Student: The target is the biofilm growth-associated repressor from Pseudomonadota, possibly just one domain of it: MTVRVDTDIQDAMKQAALGASEILRGLSNADRLLLMCQLSQGEANVAQLEAAVGIHQPTLSQQLGVLRRLKLVETRRTGKTDFLSH

The starting binder is an antibody Fv: VH: QVQLVQSGAEVKKPGSSVKVSCKASGGDFKYFDYSWVRQAPGQGLEWMGGILLVDNRANYAQKFQGRVTITADESTSTAYMELSSLRSEDTAVYYCAREYLEKEGDYYYYLDAFGIWGQGTTVTVSS VL: QSALTQPASVSASPGQSITISCTGTSSDIGRYNDVSWYQQHPGKAPKLLIFDVSRRPSGVSHRFSGSKSGNTASLTISGLQAEDEADYYCSSFPRINTWVFGTGTKVTVL

In silico complex, binder last:
């Protein structure tokens, strides 16, 4: 018995693969990997991240921006702005 | 203080290409990501794609994949959008826009919005 | 469907309040708090009014406010003035490196 592959399923798989490729490309950076490791331990503001991983401005803000656009981190404001892993 | 100044209006024939420029002034060009948004006459805004300058990497809306190329030249603080295989339906105003950020002290946060817009470039495709 | 749904037009008299809806899917609106709103006068570039659902950039009037419930975001303009006559667009960031705009709403001040 032959199972017909649904065109909608094929399209969904292609979109998932494209998304995963973008995430892997974004994580192929040592600074961004360090930030993800640090954020896996809890939320932090930029001053705490700078102290913990030793990444300074402007690089720190740029790398966090990349992670946010990849939907890997988000921000929360409770006085200072915190970053947290998705 | 920050301005995006685009190249002038263009009239093109079907099947040709157009390249629109967007020069940033008054700020660090390389800190920011730039997008291209078009608006056909009487129609809404449509995101075409953008470039992440920190990684020098362009991303495109599915509709334009294969026809649009977005690049940047850091030495001139200029972003570019090239649209090929033009059709009459590509007649529109083309905007460049810079992603919005907020600063807290020496830190800044990208906020997934378009805070600074160019004046727009009218491209007319006529047979 | 890539565009967010907005009413085509809304009108009111000066001093009244109006609300513009912006409806998408859970991935467009419901899941993330990355909704923004833009004002566009005829022949002009859009201007950012609201980001992160409800926040205003410096220099934007407190008459503009934003909110979200479920898959619908809303822009409210209170104390409507003649200069508020313009087109209004919502936008969201639903997928990696992909922005989407609403269909646009023309606001008419009677």
């Amino acid at each position: 018995m032959t199972v017909r592959v649904d065109t909608d399923i094929q399209d969904a798989m292609k979109q998932a693969a494209l998304g995963a490729s973008e995430i892997l490309r974004g994580l192929s950076n040592a600074d961004r990997l360090l930030l993800m490791c640090q954020l896996s331990q809890g939320e932090a503001n930029v001053a705490q991240l700078e102290a913990a991983v030793g990444i300074h401005q402007p690089t720190l803000s740029q790398q966090l921006g990349v992670l946010r656009r990849l939907k890997l981190v988000e921000t929360r404001r409770t006085g200072k702005t915190d970053f947290l892993s998705h | 203080q920050v301005q995006l100044v685009q190249s002038g209006a263009e009239v093109k024939k079907p099947g040709s290409s157009v390249k629109v420029s967007c020069k940033a002034s008054g700020g660090d060009f390389k800190y920011f990501d730039y997008s291209w948004v078009r608006q056909a006459p009487g129609q809404g805004l449509e995101w075409m794609g953008g470039i992440l300058l920190v990684d020098n990497r362009a991303n495109y809306a599915q509709k334009f994949q294969g026809r649009v190329t977005i690049t940047a030249d850091e030495s001139t603080s200029t972003a570019y959008m090239e649209l090929s295989s033009l059709r009459s339906e590509d007649t529109a105003v083309y905007y460049c826009a810079r992603e919005y950020l907020e600063k807290e002290g020496d830190y800044y946060y990208y906020l997934d919005a378009f805070g600074i817009w160019g004046q727009g470039t009218t491209v007319t495709v006529s047979s | 469907q890539s565009a967010l749904t907005q009413p085509a037009s809304v009108s009111a008299s000066p001093g009244q309040s109006i609300t513009i809806s912006c409806t998408g899917t859970s991935s467009d609106i419901g899941r993330y708090n990355d909704v923004s709103w833009y004002q566009q006068h005829p022949g002009k570039a859009p201007k950012l009014l609201i980001f992160d659902v409800s926040r205003r950039p410096s220099g934007v009037s407190h008459r503009f406010s934003g909110s979200k419930s479920g898959n619908t975001a809303s822009l409210t303009i209170s104390g409507l003035q003649a200069e508020d006559e313009a087109d209004y667009y919502c936008s969201s960031f639903p997928r990696i490196n992909t922005w989407v705009f609403g269909t646009g709403t023309k606001v008419t001040v009677l």

Where does it sit?

Tutor: On a mostly helical surface bearing Arg68, Arg69 and nearby Lys71, extending to strand residues Arg77, Thr81 and Phe83. Structures and outcomes here are computed predictions, not measurements. Binder residues carry H: for heavy or L: for light, and target residues have no prefix. Numbering runs sequentially along each chain, without an antibody scheme.

Student: H:Glu104 forms a salt bridge with Arg77 and hydrogen bonds with Thr81, while H:Tyr109 rests against Thr81 and Phe83. Would H:Glu104Asn + H:Tyr109Glu be an upgrade for binding?

Tutor: No, a predicted downgrade, so the starting design remains the current lead. The new glutamate pairs with Arg77, but the asparagine only grazes Arg77 and Thr81. Relocating the charge probably cannot repay the lost hydrogen bonds and aromatic packing.

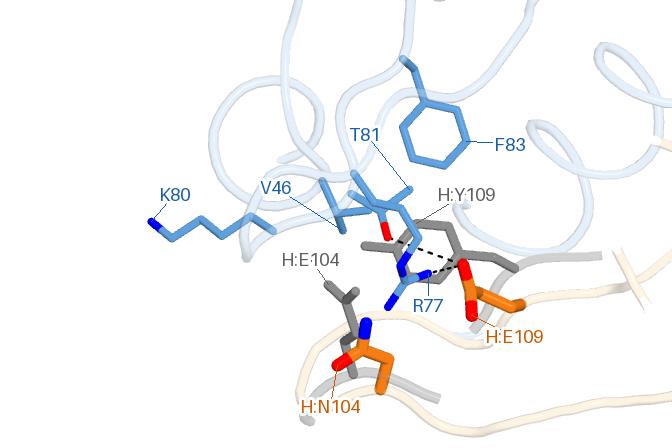
H:Glu104Asn + H:Tyr109Glu near Arg77, Thr81 and Phe83, with old side chains gray, new ones orange and target residues blue. Here and below, any dashes link polar atoms that lie close in one sampled model; the text goes by what most predictions agree on, which may be fewer bonds.

Student: H:Tyr31 touches Pro58, and L:Arg55 sits near the similarly charged Arg77. Does H:Tyr31His + L:Arg55Phe improve binding, or is it a liability?

Tutor: Neither; it's predicted to be neutral and isn't kept. Histidine still meets Pro58, and phenylalanine lies against Arg77. Removing the apparent repulsion brings no net benefit in this pair.

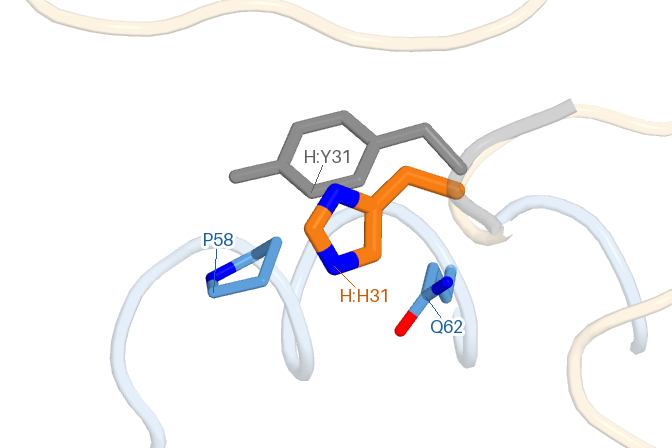
H:Tyr31His beside Pro58 and Gln62.

Student: H:Tyr108 meets Ser61 through packing and a backbone hydrogen bond; L:Ile96 nestles against Gly19, Ile23 and Leu70. Tell me what H:Tyr108Ile + L:Ile96Trp does to affinity.

Tutor: Lowers it, in the prediction, so both are dropped. H:Ile108 retains just the backbone bond, and L:Trp96 reaches only Gly19. Lost packing at either position could be responsible.

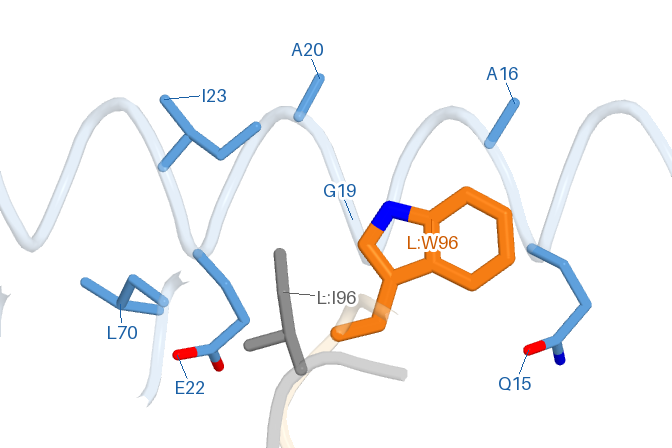
L:Ile96Trp near Gly19, Ile23 and Leu70.

Student: H:Tyr107 contacts Val46, Ala47 and Gln57 and hydrogen-bonds to Glu50. True or false: relative to the current lead, H:Tyr107His would favor binding.

Tutor: False; modelled binding is about the same, and the lead stands. Histidine keeps Val46 and hydrogen-bonds to Gln57, while L:Asp52 loses its salt bridge to Arg68. The tyrosine's particular contacts seem dispensable.

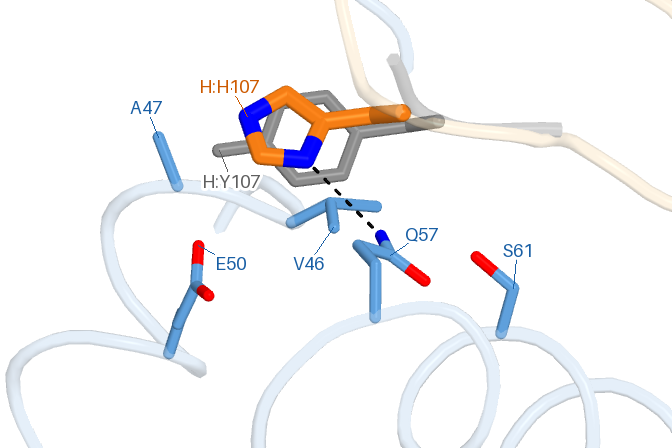
H:Tyr107His among Val46, Glu50 and Gln57.

Student: H:Tyr110 lies against Gly65 and Arg69, its backbone bonding to Arg68, and H:Tyr108 meets Ser61. For H:Tyr108Leu + H:Tyr110Phe, which way does binding move?

Tutor: No directional change is predicted, so neither is kept. Both backbone bonds survive, and phenylalanine covers Ser61 and Gly65. Backbone bonds need no particular side chain, which may explain the tolerance.

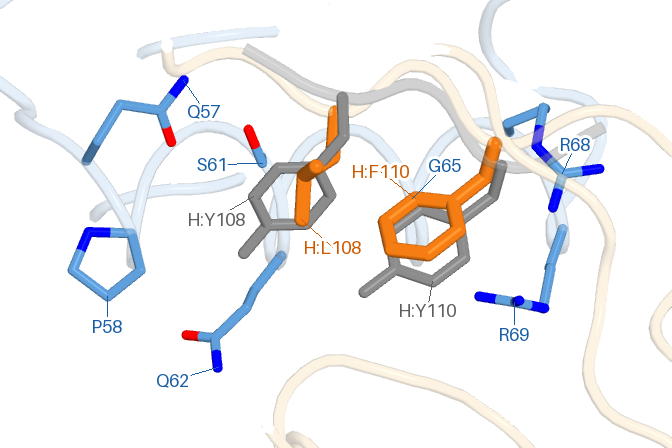
H:Tyr108Leu + H:Tyr110Phe near Ser61, Gly65 and Arg68.

Student: H:Glu99 pairs with Arg69, and L:Ile96 touches Gly19, Ile23 and Leu70. Would H:Glu99Gln + L:Ile96Leu be expected to raise or lower binding?

Tutor: Lower it, by prediction, so the lead stays. Leucine keeps those contacts and adds Glu22, but glutamine has no stable partner. Losing the charge opposite Arg69 is the likelier cause, though this round doesn't isolate it.

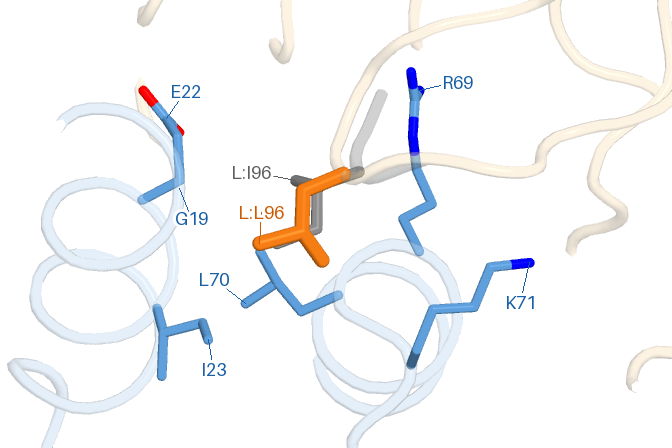
L:Ile96Leu beside Glu22, Ile23 and Leu70.

Student: L:Phe93 leans on Arg69 and Lys71, with its backbone bonded to Lys71. Suppose someone swaps in L:Phe93Trp. Is that an upgrade?

Tutor: No, a computed downgrade, and it's discarded. Tryptophan adds contact with Arg68, and new contacts appear elsewhere, but H:Tyr110 loses its backbone bond to Arg68. The larger ring may shift the fit unfavorably.

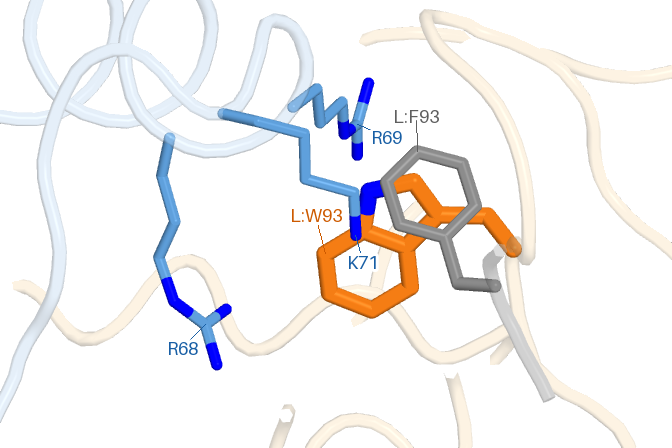
L:Phe93Trp with Arg68, Arg69 and Lys71.

Student: Back to H:Tyr107, which meets Val46, Ala47, Gln57 and Glu50. Is H:Tyr107Glu an improvement or a liability?

Tutor: Neither; it's modelled as neutral and isn't adopted. Glutamate retains only Val46, while elsewhere H:Asp112 gains a salt bridge to Arg69. A ring at H:107 appears unnecessary.

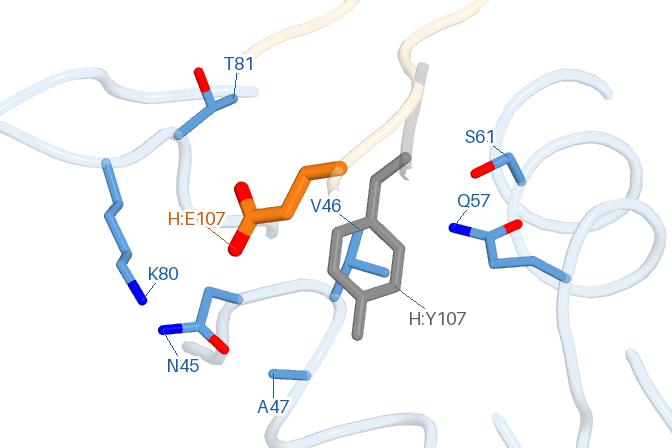
H:Tyr107Glu near Val46, Ala47 and Gln57.

Student: H:Asp55 forms a salt bridge with Arg32, as L:Asp34 does with Lys71. What does H:Asp55Leu + L:Asp34Asn do to affinity?

Tutor: Leaves predicted affinity about unchanged, so the lead holds. Leucine settles against Arg25 and Gly26, and asparagine only brushes Lys71. New packing may offset the lost charge pairs.

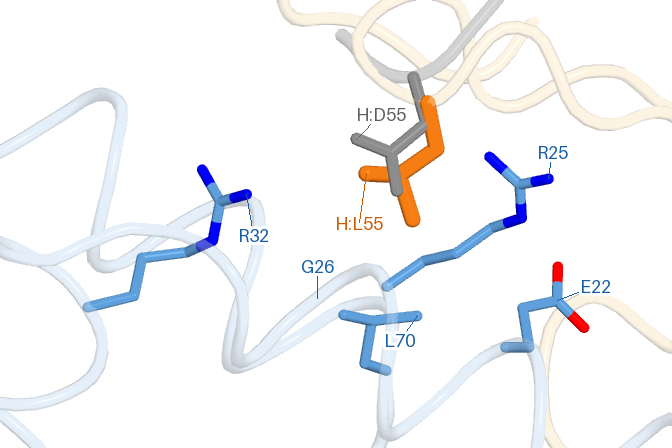
H:Asp55Leu near Arg25, Gly26 and Arg32, with the old binder overlaid on the new pose.

Student: L:Phe93 still rests on Arg69 and Lys71. True or false: L:Phe93Tyr would favor binding.

Tutor: True, as predicted, and it becomes the current lead. Tyrosine preserves the contacts and adds a hydrogen bond to Arg69's backbone; H:Asp112 also gains a bridge to Arg69. The hydroxyl plausibly supplies an anchor without tryptophan's bulk.

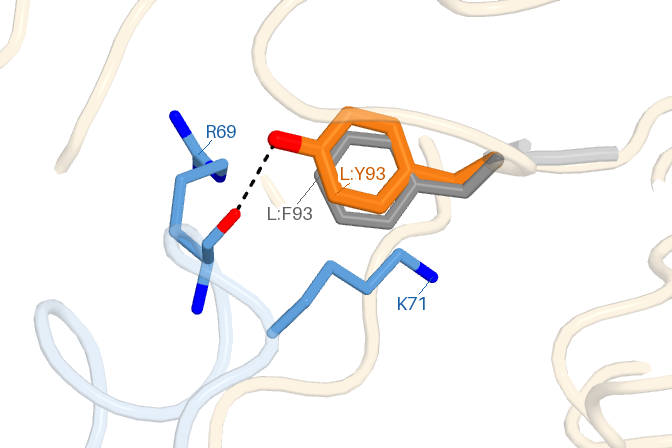
L:Phe93Tyr beside Arg69 and Lys71.

Student: In this lead, H:Arg57 pairs with Glu22 but presses against positive Arg25, and H:Asp112 bridges Arg68 and Arg69. For H:Arg57Tyr + H:Asp112Glu, indicate the direction of any change.

Tutor: Upward: predicted binding improves, and both join the lead. Tyrosine hydrogen-bonds to Glu22 and lies against it and Arg25, which now pairs with H:Asp55. Glutamate packs and pairs with Arg68 alone. Relieving repulsion at Arg25 may help, but the substitutions' effects can't be separated.

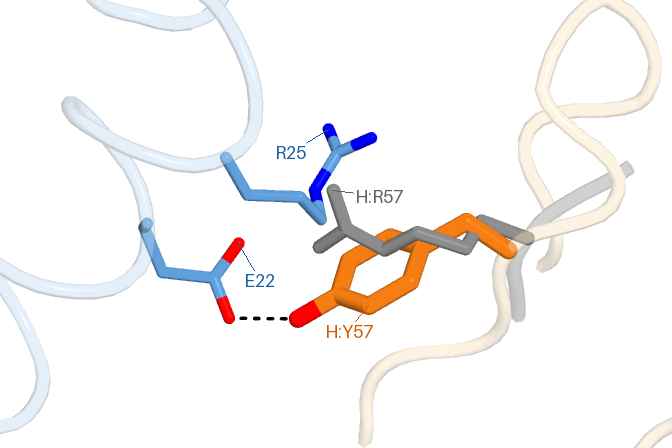
H:Arg57Tyr with Glu22 and Arg25.

Student: H:Tyr109 covers Thr81 and Phe83, and L:Asp34 pairs with Lys71. Would H:Tyr109Arg + L:Asp34Gly raise or lower binding?

Tutor: Lower it sharply, the prediction says, so neither stays. Arginine pairs with Asp82 but sits near positive Arg77, and glycine makes no lasting contact. Repulsion, lost aromatic packing and the missing Lys71 bridge could all contribute.

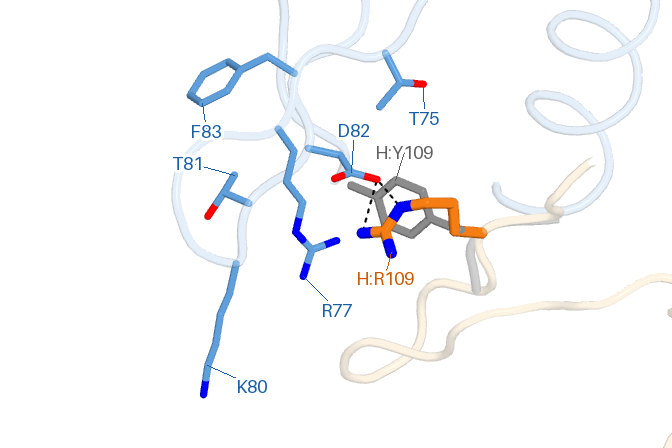
H:Tyr109Arg near Arg77, Asp82 and Phe83.

Student: H:Leu52 touches Val66, while L:Tyr93 packs and hydrogen-bonds with Arg69 and Lys71. Would H:Leu52Gly + L:Tyr93Trp be an upgrade?

Tutor: No, a large predicted downgrade, and the lead stands. Glycine loses Val66, and tryptophan holds only Lys71. That fits tryptophan's earlier setback, though removing the leucine side chain may add to the cost.

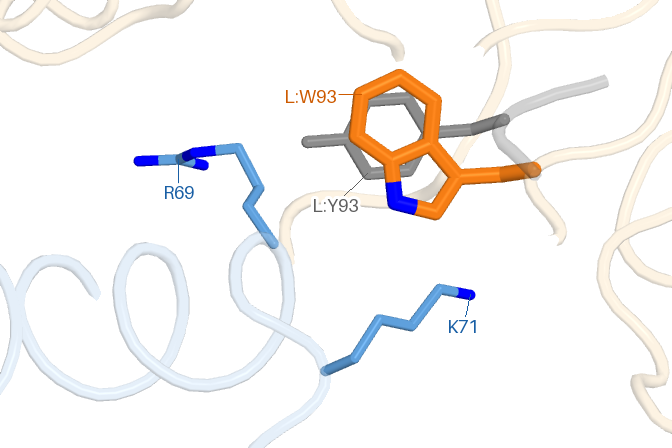
L:Tyr93Trp beside Arg69 and Lys71.

Student: L:Ile96 now contacts Glu22, Ile23 and Leu70. Does L:Ile96Tyr improve binding, or is it a liability?

Tutor: It's a predicted liability, so isoleucine stays. Tyrosine trades Ile23 for Arg69, and heavy-chain contacts with Pro58, Gln62 and Val66 slip away. A large ring probably fits this spot poorly and nudges the binder.

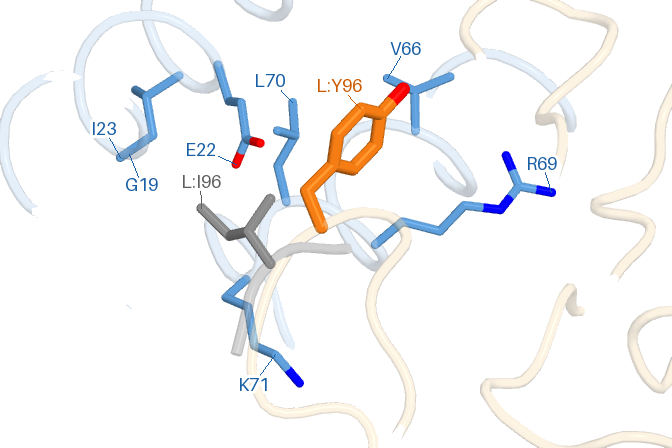
L:Ile96Tyr among Glu22, Ile23, Arg69 and Leu70.

Student: H:Asp106 only skims Gln57, and H:Tyr108 bonds to Ser61 through its backbone. Tell me what H:Asp106Ala + H:Tyr108Leu does to affinity.

Tutor: Leaves computed affinity much the same, so the pair isn't carried forward. Alanine has no consistent partner; leucine keeps the backbone bond and touches Pro58. Neither original side chain seems essential.

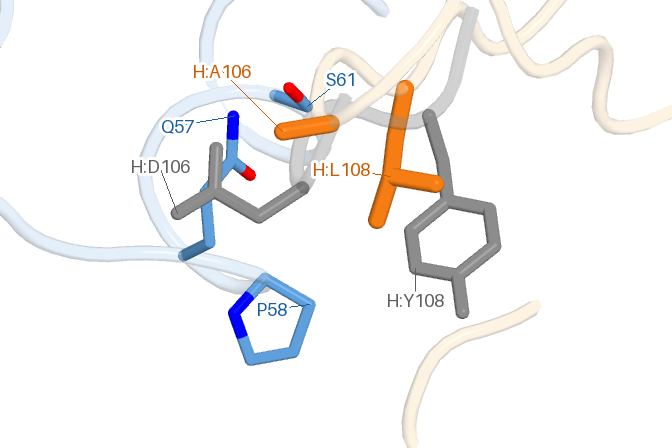
H:Asp106Ala + H:Tyr108Leu near Gln57, Pro58 and Ser61.

Student: H:Tyr107 lies against Val46 and Gln57, and H:Tyr110 against Ser61 and Gly65. True or false: H:Tyr107Asp + H:Tyr110His would favor binding.

Tutor: True, in the prediction, making this the current lead. Aspartate keeps Val46, and histidine meets Ser61 and Gln62. Arg69 gains a bond from H:Leu111's backbone, plus packing and a salt bridge from H:Glu112. Smaller side chains may let the loop settle around Arg69, though neither earns the credit alone.

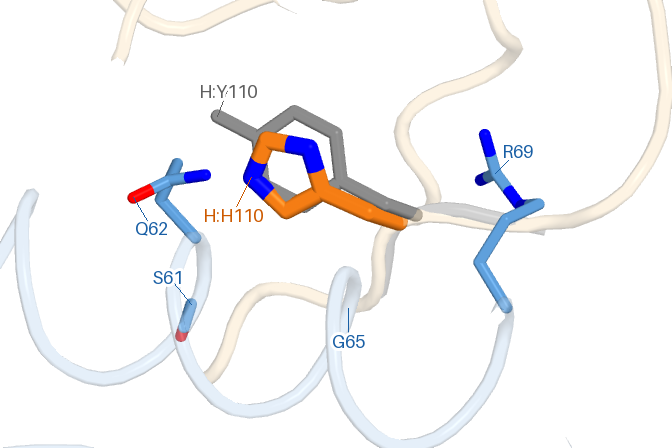
H:Tyr110His beside Ser61, Gln62, Gly65 and Arg69.

Student: With H:His110 on Ser61 and Gln62, and L:Asp34 paired with Lys71, would H:His110Val + L:Asp34Asn raise or lower binding?

Tutor: Lower it greatly, by prediction, so both are dropped. No reliable bound arrangement emerges, so contacts can't explain the result.

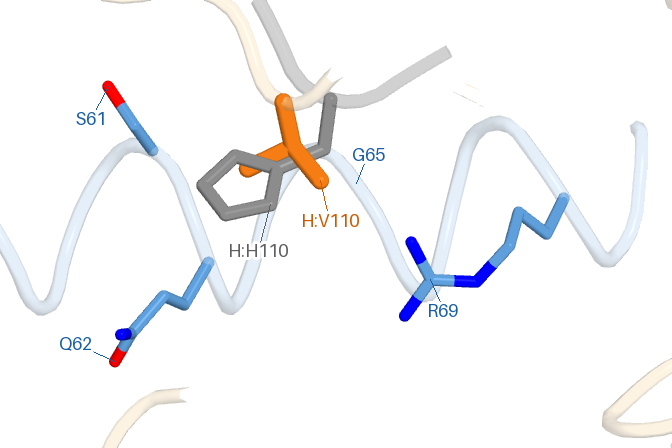
H:His110Val near Ser61, Gln62, Gly65 and Arg69.

Student: Which design is best overall?

Tutor: The one carrying H:Arg57Tyr + H:Tyr107Asp + H:Tyr110His + H:Asp112Glu + L:Phe93Tyr. Its predicted binding is far better than the start's, and its interface is modelled with confidence: VH: QVQLVQSGAEVKKPGSSVKVSCKASGGDFKYFDYSWVRQAPGQGLEWMGGILLVDNYANYAQKFQGRVTITADESTSTAYMELSSLRSEDTAVYYCAREYLEKEGDDYYHLEAFGIWGQGTTVTVSS VL: QSALTQPASVSASPGQSITISCTGTSSDIGRYNDVSWYQQHPGKAPKLLIFDVSRRPSGVSHRFSGSKSGNTASLTISGLQAEDEADYYCSSYPRINTWVFGTGTKVTVL

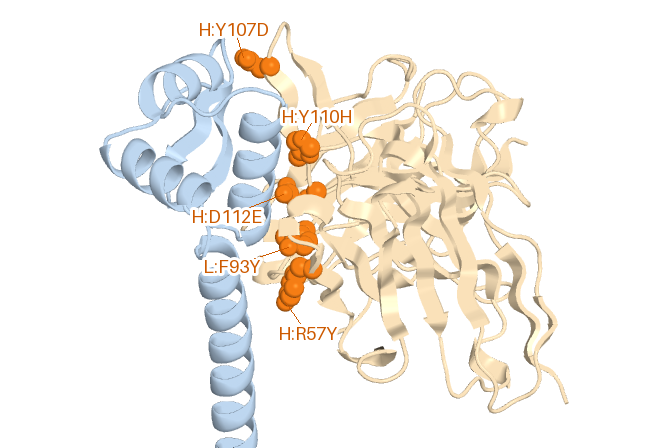
The final complex, with the target pale blue, the binder pale orange and side chains that differ from the start as orange spheres.

Student: What does this target want from a binder?

Tutor: The predictions favor acidic side chains facing its positive charges: H:Asp33, H:Glu99 and H:Glu112 around Arg69, H:Glu112 and L:Asp52 at Arg68, H:Glu104 at Arg77, and L:Asp34 at Lys71. The clearest single gain is tyrosine at L:93, bonding to Arg69's backbone.

They also favor compact, hydrophobic isoleucine at L:96. Paired substitutions suggest leucine at H:52 against Val66, uncharged tyrosine at H:57 beside Arg25, an aromatic at H:109 over Thr81 and Phe83, and histidine at H:110 together with aspartate at H:107. There is some latitude at H:107, and at H:108, which holds Ser61 through its backbone.

They disfavor tryptophan at L:93 and large rings at L:96. With less certainty about individual blame, they also argue against neutralizing H:99 or H:104, charging H:109, putting valine at H:110, or cutting H:52 or L:34 down to glycine.